The starting design is a nanobody that sits against the strands of an Immunity 53 family protein from Terriglobia, making contact mainly through CDR3. All structures and binding effects here are computed, not measured.

Target sequence: MPPIEFLQSWYLAQCDGEWEHALGVTIETLDNPGWMVTIDLAGTPLEDHPMPPVRRELSPNDWLVCGVDHNRFRGQGDGQKLGEIIDIFQKWAAAKPGSRRSPR

Starting nanobody: QVQLVESGGGLVQAGGSLRLSCAASRRIPGLYGMAWFRQAPGKEREFVAKIKWDDGSTTYGDSVKGRFTISRDNAEYLVYLQMDSLKPEDTAVYYCAALVFSFVPNSARDFAYWGQGTQVTVSS

Co-folded model of the target and the binder:
């Protein structure tokens, strides 16, 4: 599944009338320049699920940092990294045992 | 969007003091620490000082140890840099930056949010 389509589907699966009023997904640009992706995990199946940190610094124009801390996924990277940040989230989210969406 | 705003820069004579301030425009959820960097013309950004947000512990660049002091007001998301015994070599644009990852080595690239900078000029 393409990363952006996965993020859309994942977001909708978390929406229950409460989660999306207090929590959510933020995508913003950085002055570096680059991207920051923030995904709230509290109240989702990914709550308290650990992620190995990812850090790569190949050059000033080729860098990426992703991790989970305090039930929040964060990824930042250079201007070409938005898709890869979301892909890292997708692969980590798909590896969690029992991540099936509950019926509503 | 989070914005960091530095203030307190200016012109000062060698041996003098300045106090820089940095304010965040809103809360930074998951803030791990805040730091000061500086950049002189034609040079890369240089680490100056960092303060961890949870316990207030500090780290300094070798060139400023013993002369500069970083501090914070935790509740107000304010960070300060007291600069004493200033030298002409301290002339630079000073930037405030915020860190939201606990596992990074504090390269400038690891900081998520940056201020626009404030000029400090130290005349001889």
């Amino acid at each position: 599944m393409p990363p952006i389509e996965f993020l859309q589907s994942w977001y909708l699966a978390q929406c229950d009338g409460e989660w999306e009023h207090a929590l959510g997904v933020t995508i913003e640009t950085l002055d570096n320049p680059g991207w920051m992706v923030t995904i709230d995990l509290a109240g989702t199946p990914l709550e308290d699920h650990p992620m190995p940190p990812v850090r790569r610094e190949l050059s000033p124009n080729d860098w990426l940092v992703c991790g989970v801390d305090h039930n929040r996924f964060r990824g930042q990277g250079d201007g070409q990294k938005l898709g890869e940040i979301i892909d890292i989230f997708q692969k980590w989210a798909a590896a969690k045992p029992g991540s099936r969406r509950s019926p509503r | 969007q989070v914005q960091l705003v530095e203030s307190g820069g200016g012109l000062v004579q060698a041996g003098g003091s300045l106090r820089l301030s940095c304010a965040a425009s809103r809360r930074i959820p998951g803030l791990y620490g805040m730091a000061w960097f500086r950049q002189a013309p034609g040079k890369e950004r240089e680490f100056v000082a960092k303060i961890k947000w949870d316990d207030g512990s500090t780290t300094y660049g070798d060139s400023v140890k013993g002369r500069f002091t970083i501090s914070r007001d935790n509740a107000e998301y304010l960070v300060y840099l007291q600069m004493d015994s200033l030298k002409p070599e301290d002339t630079a644009v000073y930037y405030c930056a915020a860190l939201v990852f606990s596992f990074v080595p504090n390269s400038a690239r690891d900081f998520a949010y940056w201020g626009q900078g404030t000029q400090v000029t130290v005349s001889s």

Numbering is sequential along each chain and follows no antibody scheme. In CDR3, V100, F101 and F103 cover a patch of the target made of P53, V65, C66, G67, R74 and Q76. Binder R109 and D110 form salt bridges with target E57 and R55 respectively, P105 rests on that same arginine, and Y113 hydrogen bonds to target E28. Outside the loop, Q1 bonds to the backbone of target T29, and the backbone of P29 in CDR1 bonds to target R74. Swaps always name binder residues, and each design is compared with the baseline, the best design up to that point.

F103Y+R109L is a poorer predicted binder than the start. F103 lay against target P53, V65 and G67, while R109 paired with target E57 and leaned on W63. Leucine cannot keep that salt bridge, but the design has no reliable pose, and either swap could be responsible.

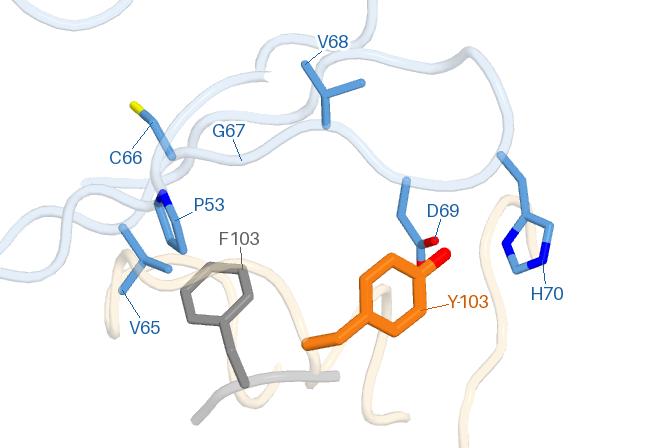
F103Y overlaid on the earlier pose near target P53, V65 and G67, with the old side chain gray, the new one orange and target residues blue. The close-ups each come from a single predicted structure, whose polar contacts are dashed; the text follows the consensus of the predictions, so the two can differ.

G30A+F111Y also gives a poorer predicted binder. G30 in CDR1 only grazed target R72 and R74, as F111 in CDR3 did target N32. Both swaps add bulk, but such faint contacts do not explain the loss, and the new placement is uncertain.

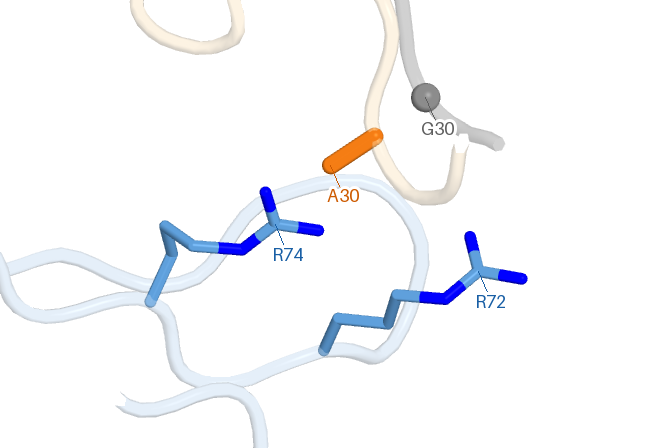
G30A beside target R72 and R74.

With S102N+F111Y, the nanobody is a poorer predicted binder. S102 had just brushed target D69, and no dependable pose shows what asparagine does there. Sharing F111Y with the previous design casts some suspicion on the added hydroxyl, though that swap is never tested alone.

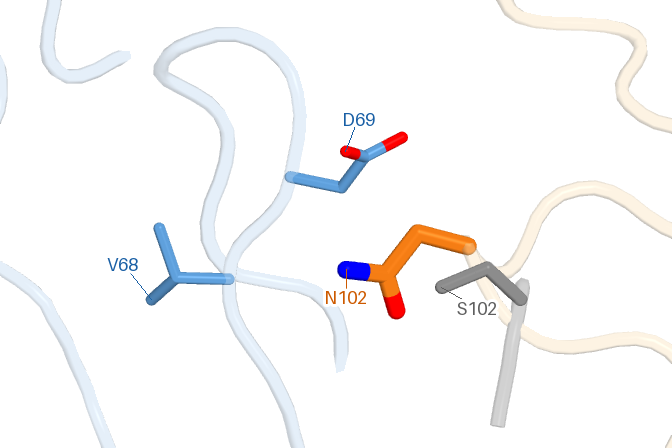
S102N near target V68 and D69.

F101L+Y113I makes a poorer predicted binder, with no settled pose. F101 covered target V65, C66, R74 and Q76, and Y113 bonded to target E28. Replacing both rings with branched aliphatic chains removes flat packing surface and a hydroxyl, either of which may matter.

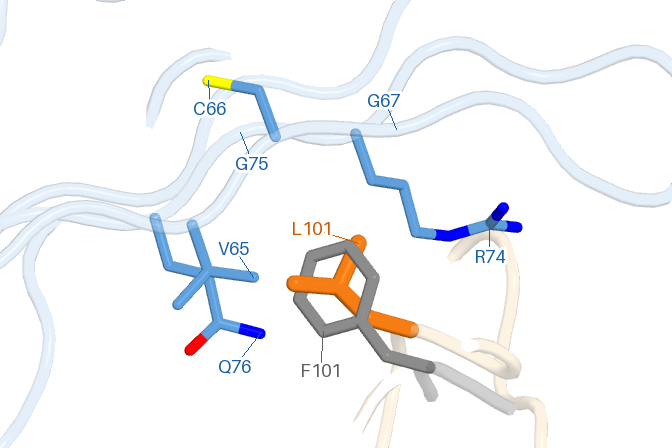
F101L among target V65, C66, R74 and Q76.

D110F+A112G is a better predicted binder and becomes the baseline. Position 110 trades its salt bridge with target R55 for packing against R55, E57 and V65, which suggests that the valine and the carbon stems of the charged residues suit a ring. G112, like the alanine before it, only skims target L30 and Q76. Binder Y32 also gains contact with target D69 and H70, and the credit cannot be divided between the swaps.

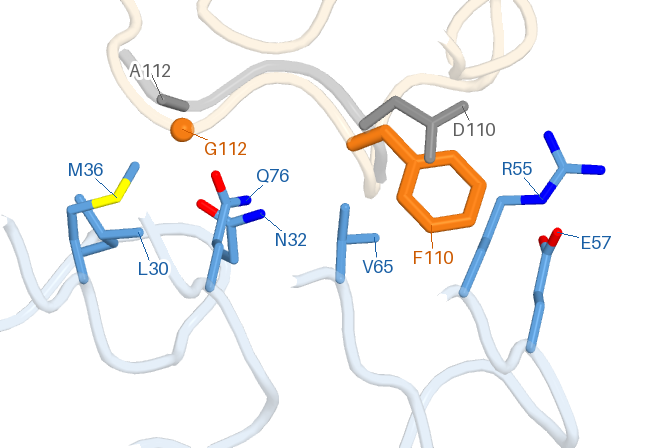
D110F+A112G with target L30, R55, E57, V65 and Q76.

On this new baseline, P29Q+Y113I yields a poorer predicted binder. Q29 keeps the proline's contacts with target R72 and R74 and adds a hydrogen bond to target D40. I113 still touches target M36 but loses L30 and the bond to E28, a cost that may outweigh the gains in CDR1.

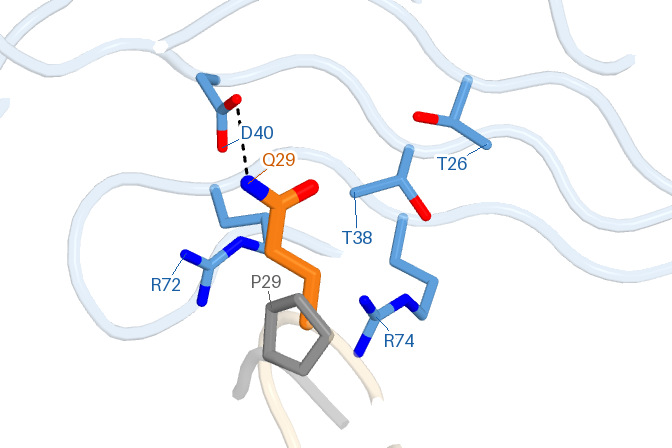
P29Q near target D40, R72 and R74.

R109Y+G112H is a far poorer predicted binder. Tyrosine lacks the charge with which R109 paired with target E57, and histidine puts a ring where glycine lay close to target L30, D31 and N32. Crowding is plausible, but there is no trustworthy pose to confirm it.

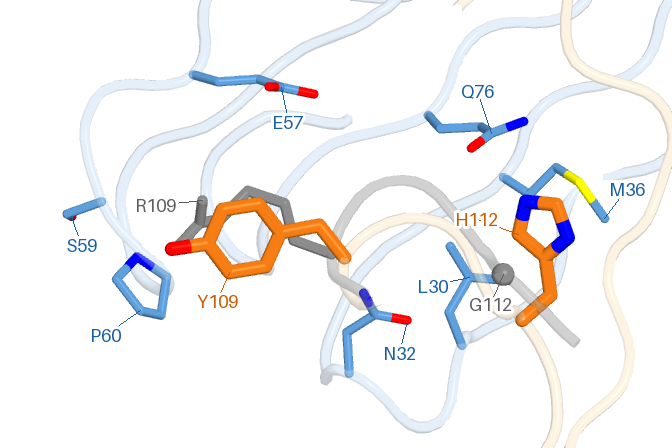
R109Y+G112H with target L30, N32, E57 and S59.

G33A+V100H produces a far better predicted binder, and both swaps are carried forward. H100 keeps the valine's contact with target R74 and extends to M36, whereas position 33 in CDR1 has no lasting target contact before or after. The backbones of binder G112 and W114 now bond to target D31, while binder Y32 lets go of target D69 and H70. The larger ring may help reseat CDR3, though A33 could contribute indirectly.

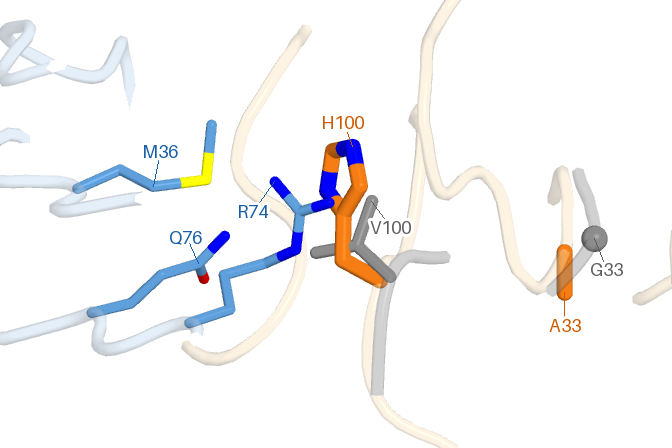
G33A+V100H with target M36, R74 and Q76.

P105V+S107G is about as good a predicted binder as the baseline, and is not kept. Valine loosens the proline's contact with target R55, and glycine gives up the serine's faint touch on target E57. Binder Y113 picks up target M36, so the losses may be minor or offset.

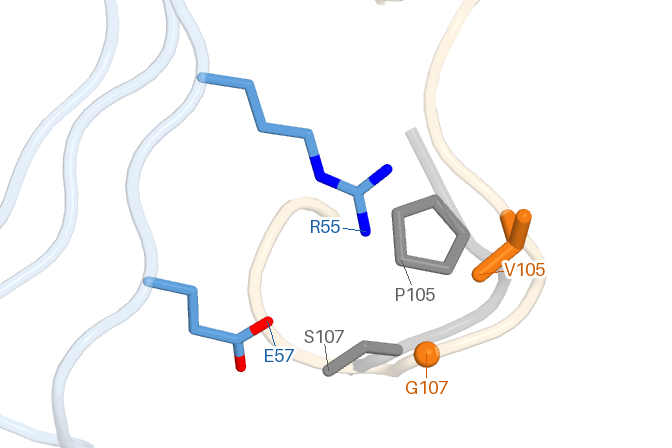
P105V+S107G beside target R55 and E57.

F101Y+F103W leaves a much poorer predicted binder. Y101 stays on target V65, R74 and Q76 but loses C66 and G75, while W103 adds C66 to its contacts. Binder F110 also parts from target W63. The enlarged rings may fit less well side by side on this patch.

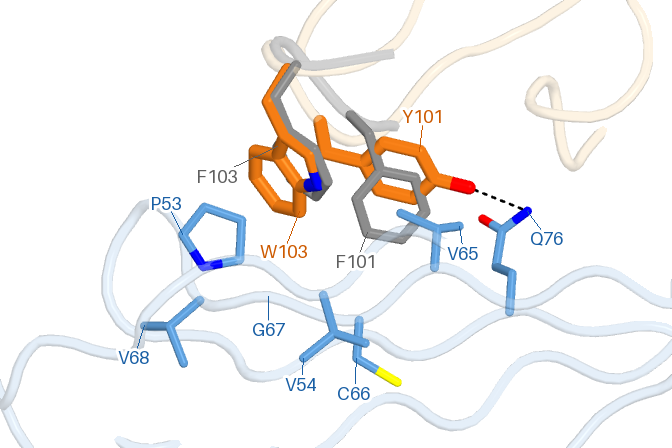
F101Y+F103W over target P53, V65, C66 and Q76.

G30K+F101I is a far poorer predicted binder and cannot be placed with confidence. Isoleucine removes the ring that spanned target V65, C66 and R74 through Q76. Lysine brings a positive charge near target R72 and R74, so repulsion could compound the lost packing.

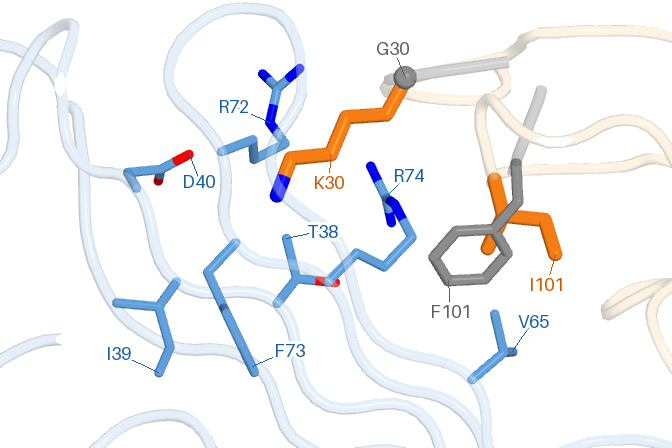
G30K+F101I overlaid on the earlier pose, with target D40, V65, R72 and R74.

From F101D+P105W comes a much poorer predicted binder, again without a reliable pose. Aspartate would put a charge on target V65 and C66, where shedding its water is probably costly. Tryptophan also needs far more room than the proline that rested on target R55.

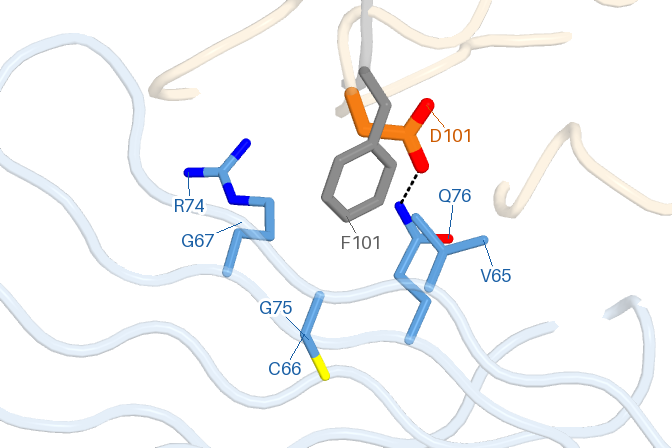
F101D among target V65, C66, R74 and Q76.

G30I+F110I gives a far poorer predicted binder. F110 lay across target E57, W63 and V65, a span that isoleucine may not cover, and I30 adds bulk near target R72 and R74. With the pose unresolved, neither explanation can be singled out.

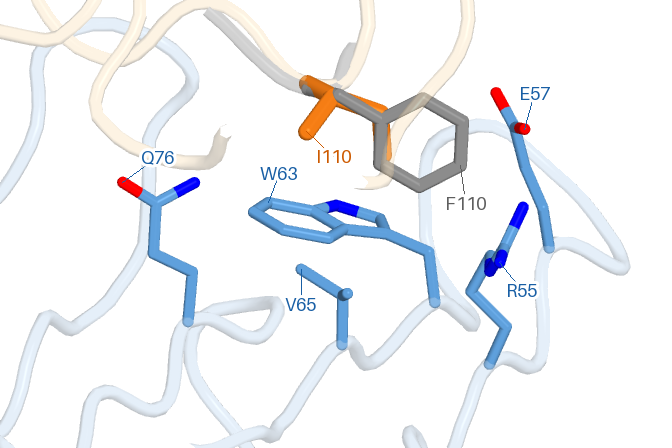
F110I near target R55, E57, W63 and V65.

With F103Y+F111L, the design is a much poorer predicted binder and its placement is uncertain. Tyrosine adds a polar group to the ring on target P53, V65 and G67, a nonpolar surface. F111 bonded to target N32 through its backbone, which leucine could also do, so any role for that ring may lie in supporting the loop.

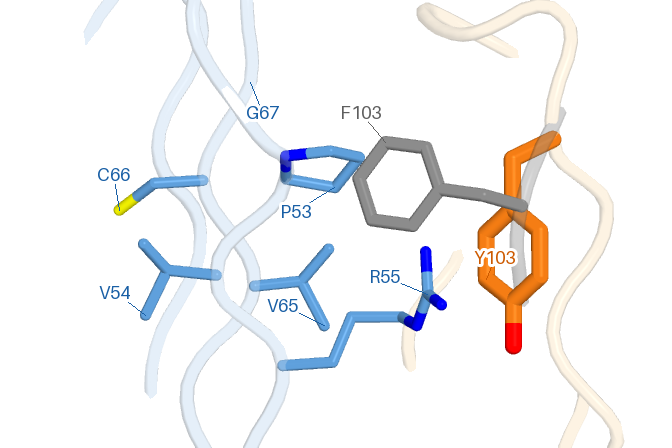
F103Y against target P53, V65 and G67.

A108L+R109N is a far better predicted binder and takes over as the baseline. N109 gives up the salt bridge but hydrogen bonds to target E57 and the backbone of S59, while keeping contact with W63 and N32. Binder S107 now bonds to target E57 too. L108, like the alanine, hardly meets target N32. A compact polar network is a likely reason for the gain, although the swaps are not tested apart.

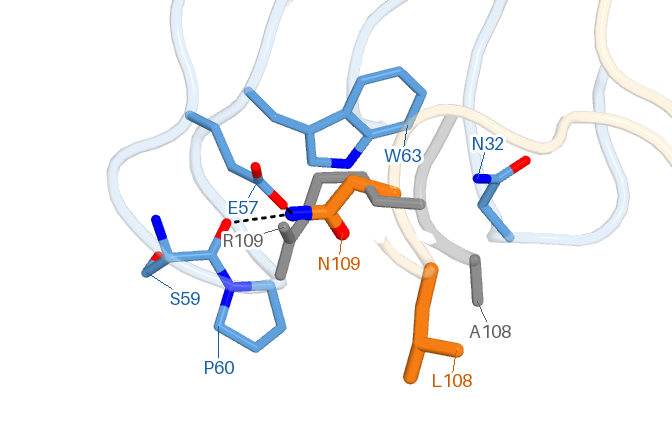
A108L+R109N with target N32, E57, S59 and W63.

P105I+Y113F makes a far poorer predicted binder. I105 loses the proline's hold on target R55. F113 lies on target L30 and M36 but has no hydroxyl for E28, which pairs with binder R26 instead. That new salt bridge apparently does not make up for the losses.

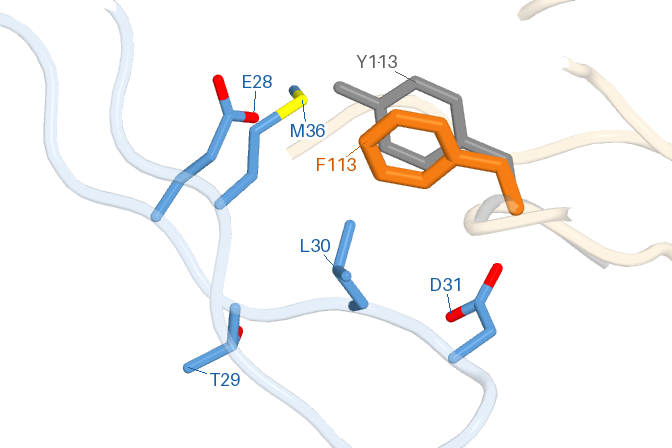
Y113F near target E28, L30 and M36.

F103L+F111S is a much poorer predicted binder, with no dependable pose. F103 covered target P53 and V65 and made a backbone bond to R55, as F111 did to target N32. Smaller side chains could weaken both the packing and the loop shape behind those bonds.

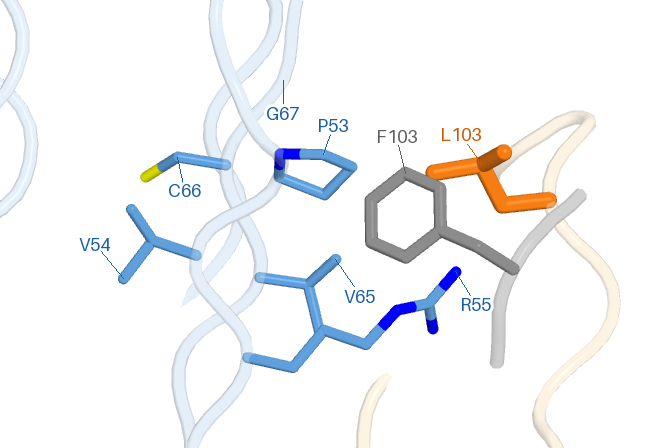
F103L near target P53, R55 and V65.

N109W+Y113S results in a far poorer predicted binder. W109 spreads over target E57, S59, P60 and W63 but loses the asparagine's side-chain hydrogen bonds. S113 no longer reaches target E28 or L30, and binder H100 loses a bond to target Q76. Added bulk at 109 does not seem to compensate.

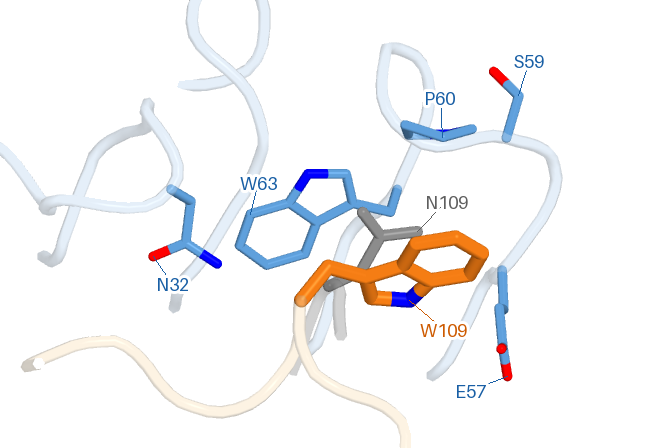
N109W with target E57, S59, P60 and W63.

V104D+F110K is a much poorer predicted binder. Both original residues lay against target R55, and F110 also covered target E57, W63 and V65. Although the new charges look complementary to R55 and E57, no reliable pose emerges, which suggests that this surface is better served by nonpolar packing.

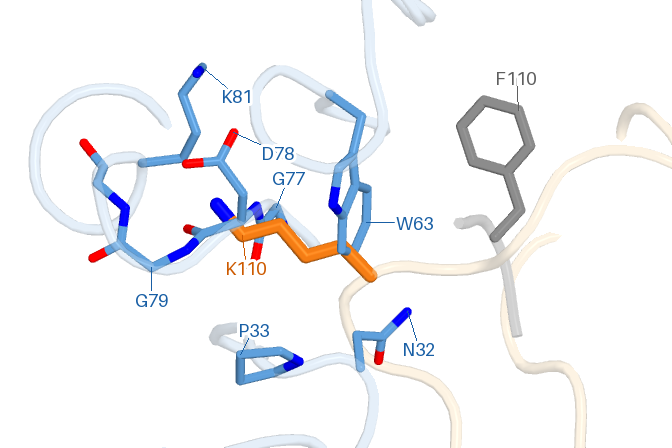
F110K overlaid on the earlier pose, with target N32, W63 and D78.

The best design overall carries G33A+V100H+A108L+R109N+D110F+A112G. It is a far better predicted binder than the start, and its interface is modelled with confidence.

Final nanobody: QVQLVESGGGLVQAGGSLRLSCAASRRIPGLYAMAWFRQAPGKEREFVAKIKWDDGSTTYGDSVKGRFTISRDNAEYLVYLQMDSLKPEDTAVYYCAALHFSFVPNSLNFFGYWGQGTQVTVSS

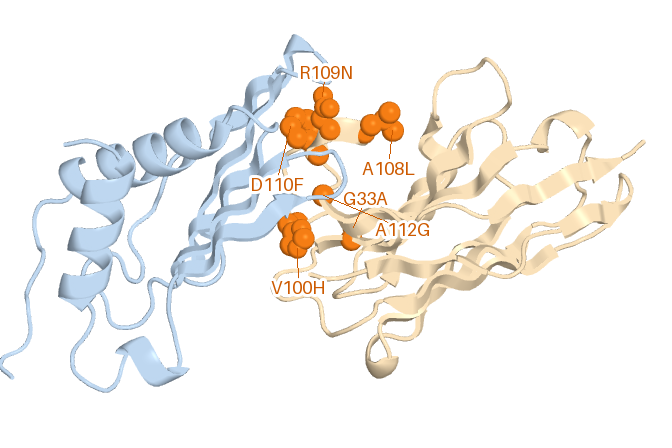
The final complex, with the target pale blue, the binder pale orange and side chains that differ from the start as orange spheres.

Against this target, the predictions favor a CDR3 that lays aromatic rings across the strands. Phenylalanines at binder positions 101, 103 and 110 surround target V65, with binder H100 alongside on target M36 and R74. Around that core, they favor neutral hydrogen-bonding side chains: asparagine at 109 for target E57 and S59, and tyrosine at 113 for target E28. The backbone of binder F111, G112 and W114 holds target D31 and N32, an approach that glycine may ease.

Because the swaps come in pairs, these preferences are inferences. With that limit, the predictions argue against resizing or adding polarity to the core phenylalanines, replacing F111, removing the tyrosine at 113, enlarging G30, or placing large rings at 109 and 112. Nor does every target charge need an opposite one: the best predicted binder gives up both starting salt bridges and meets target R55 and E57 with packing and hydrogen bonds.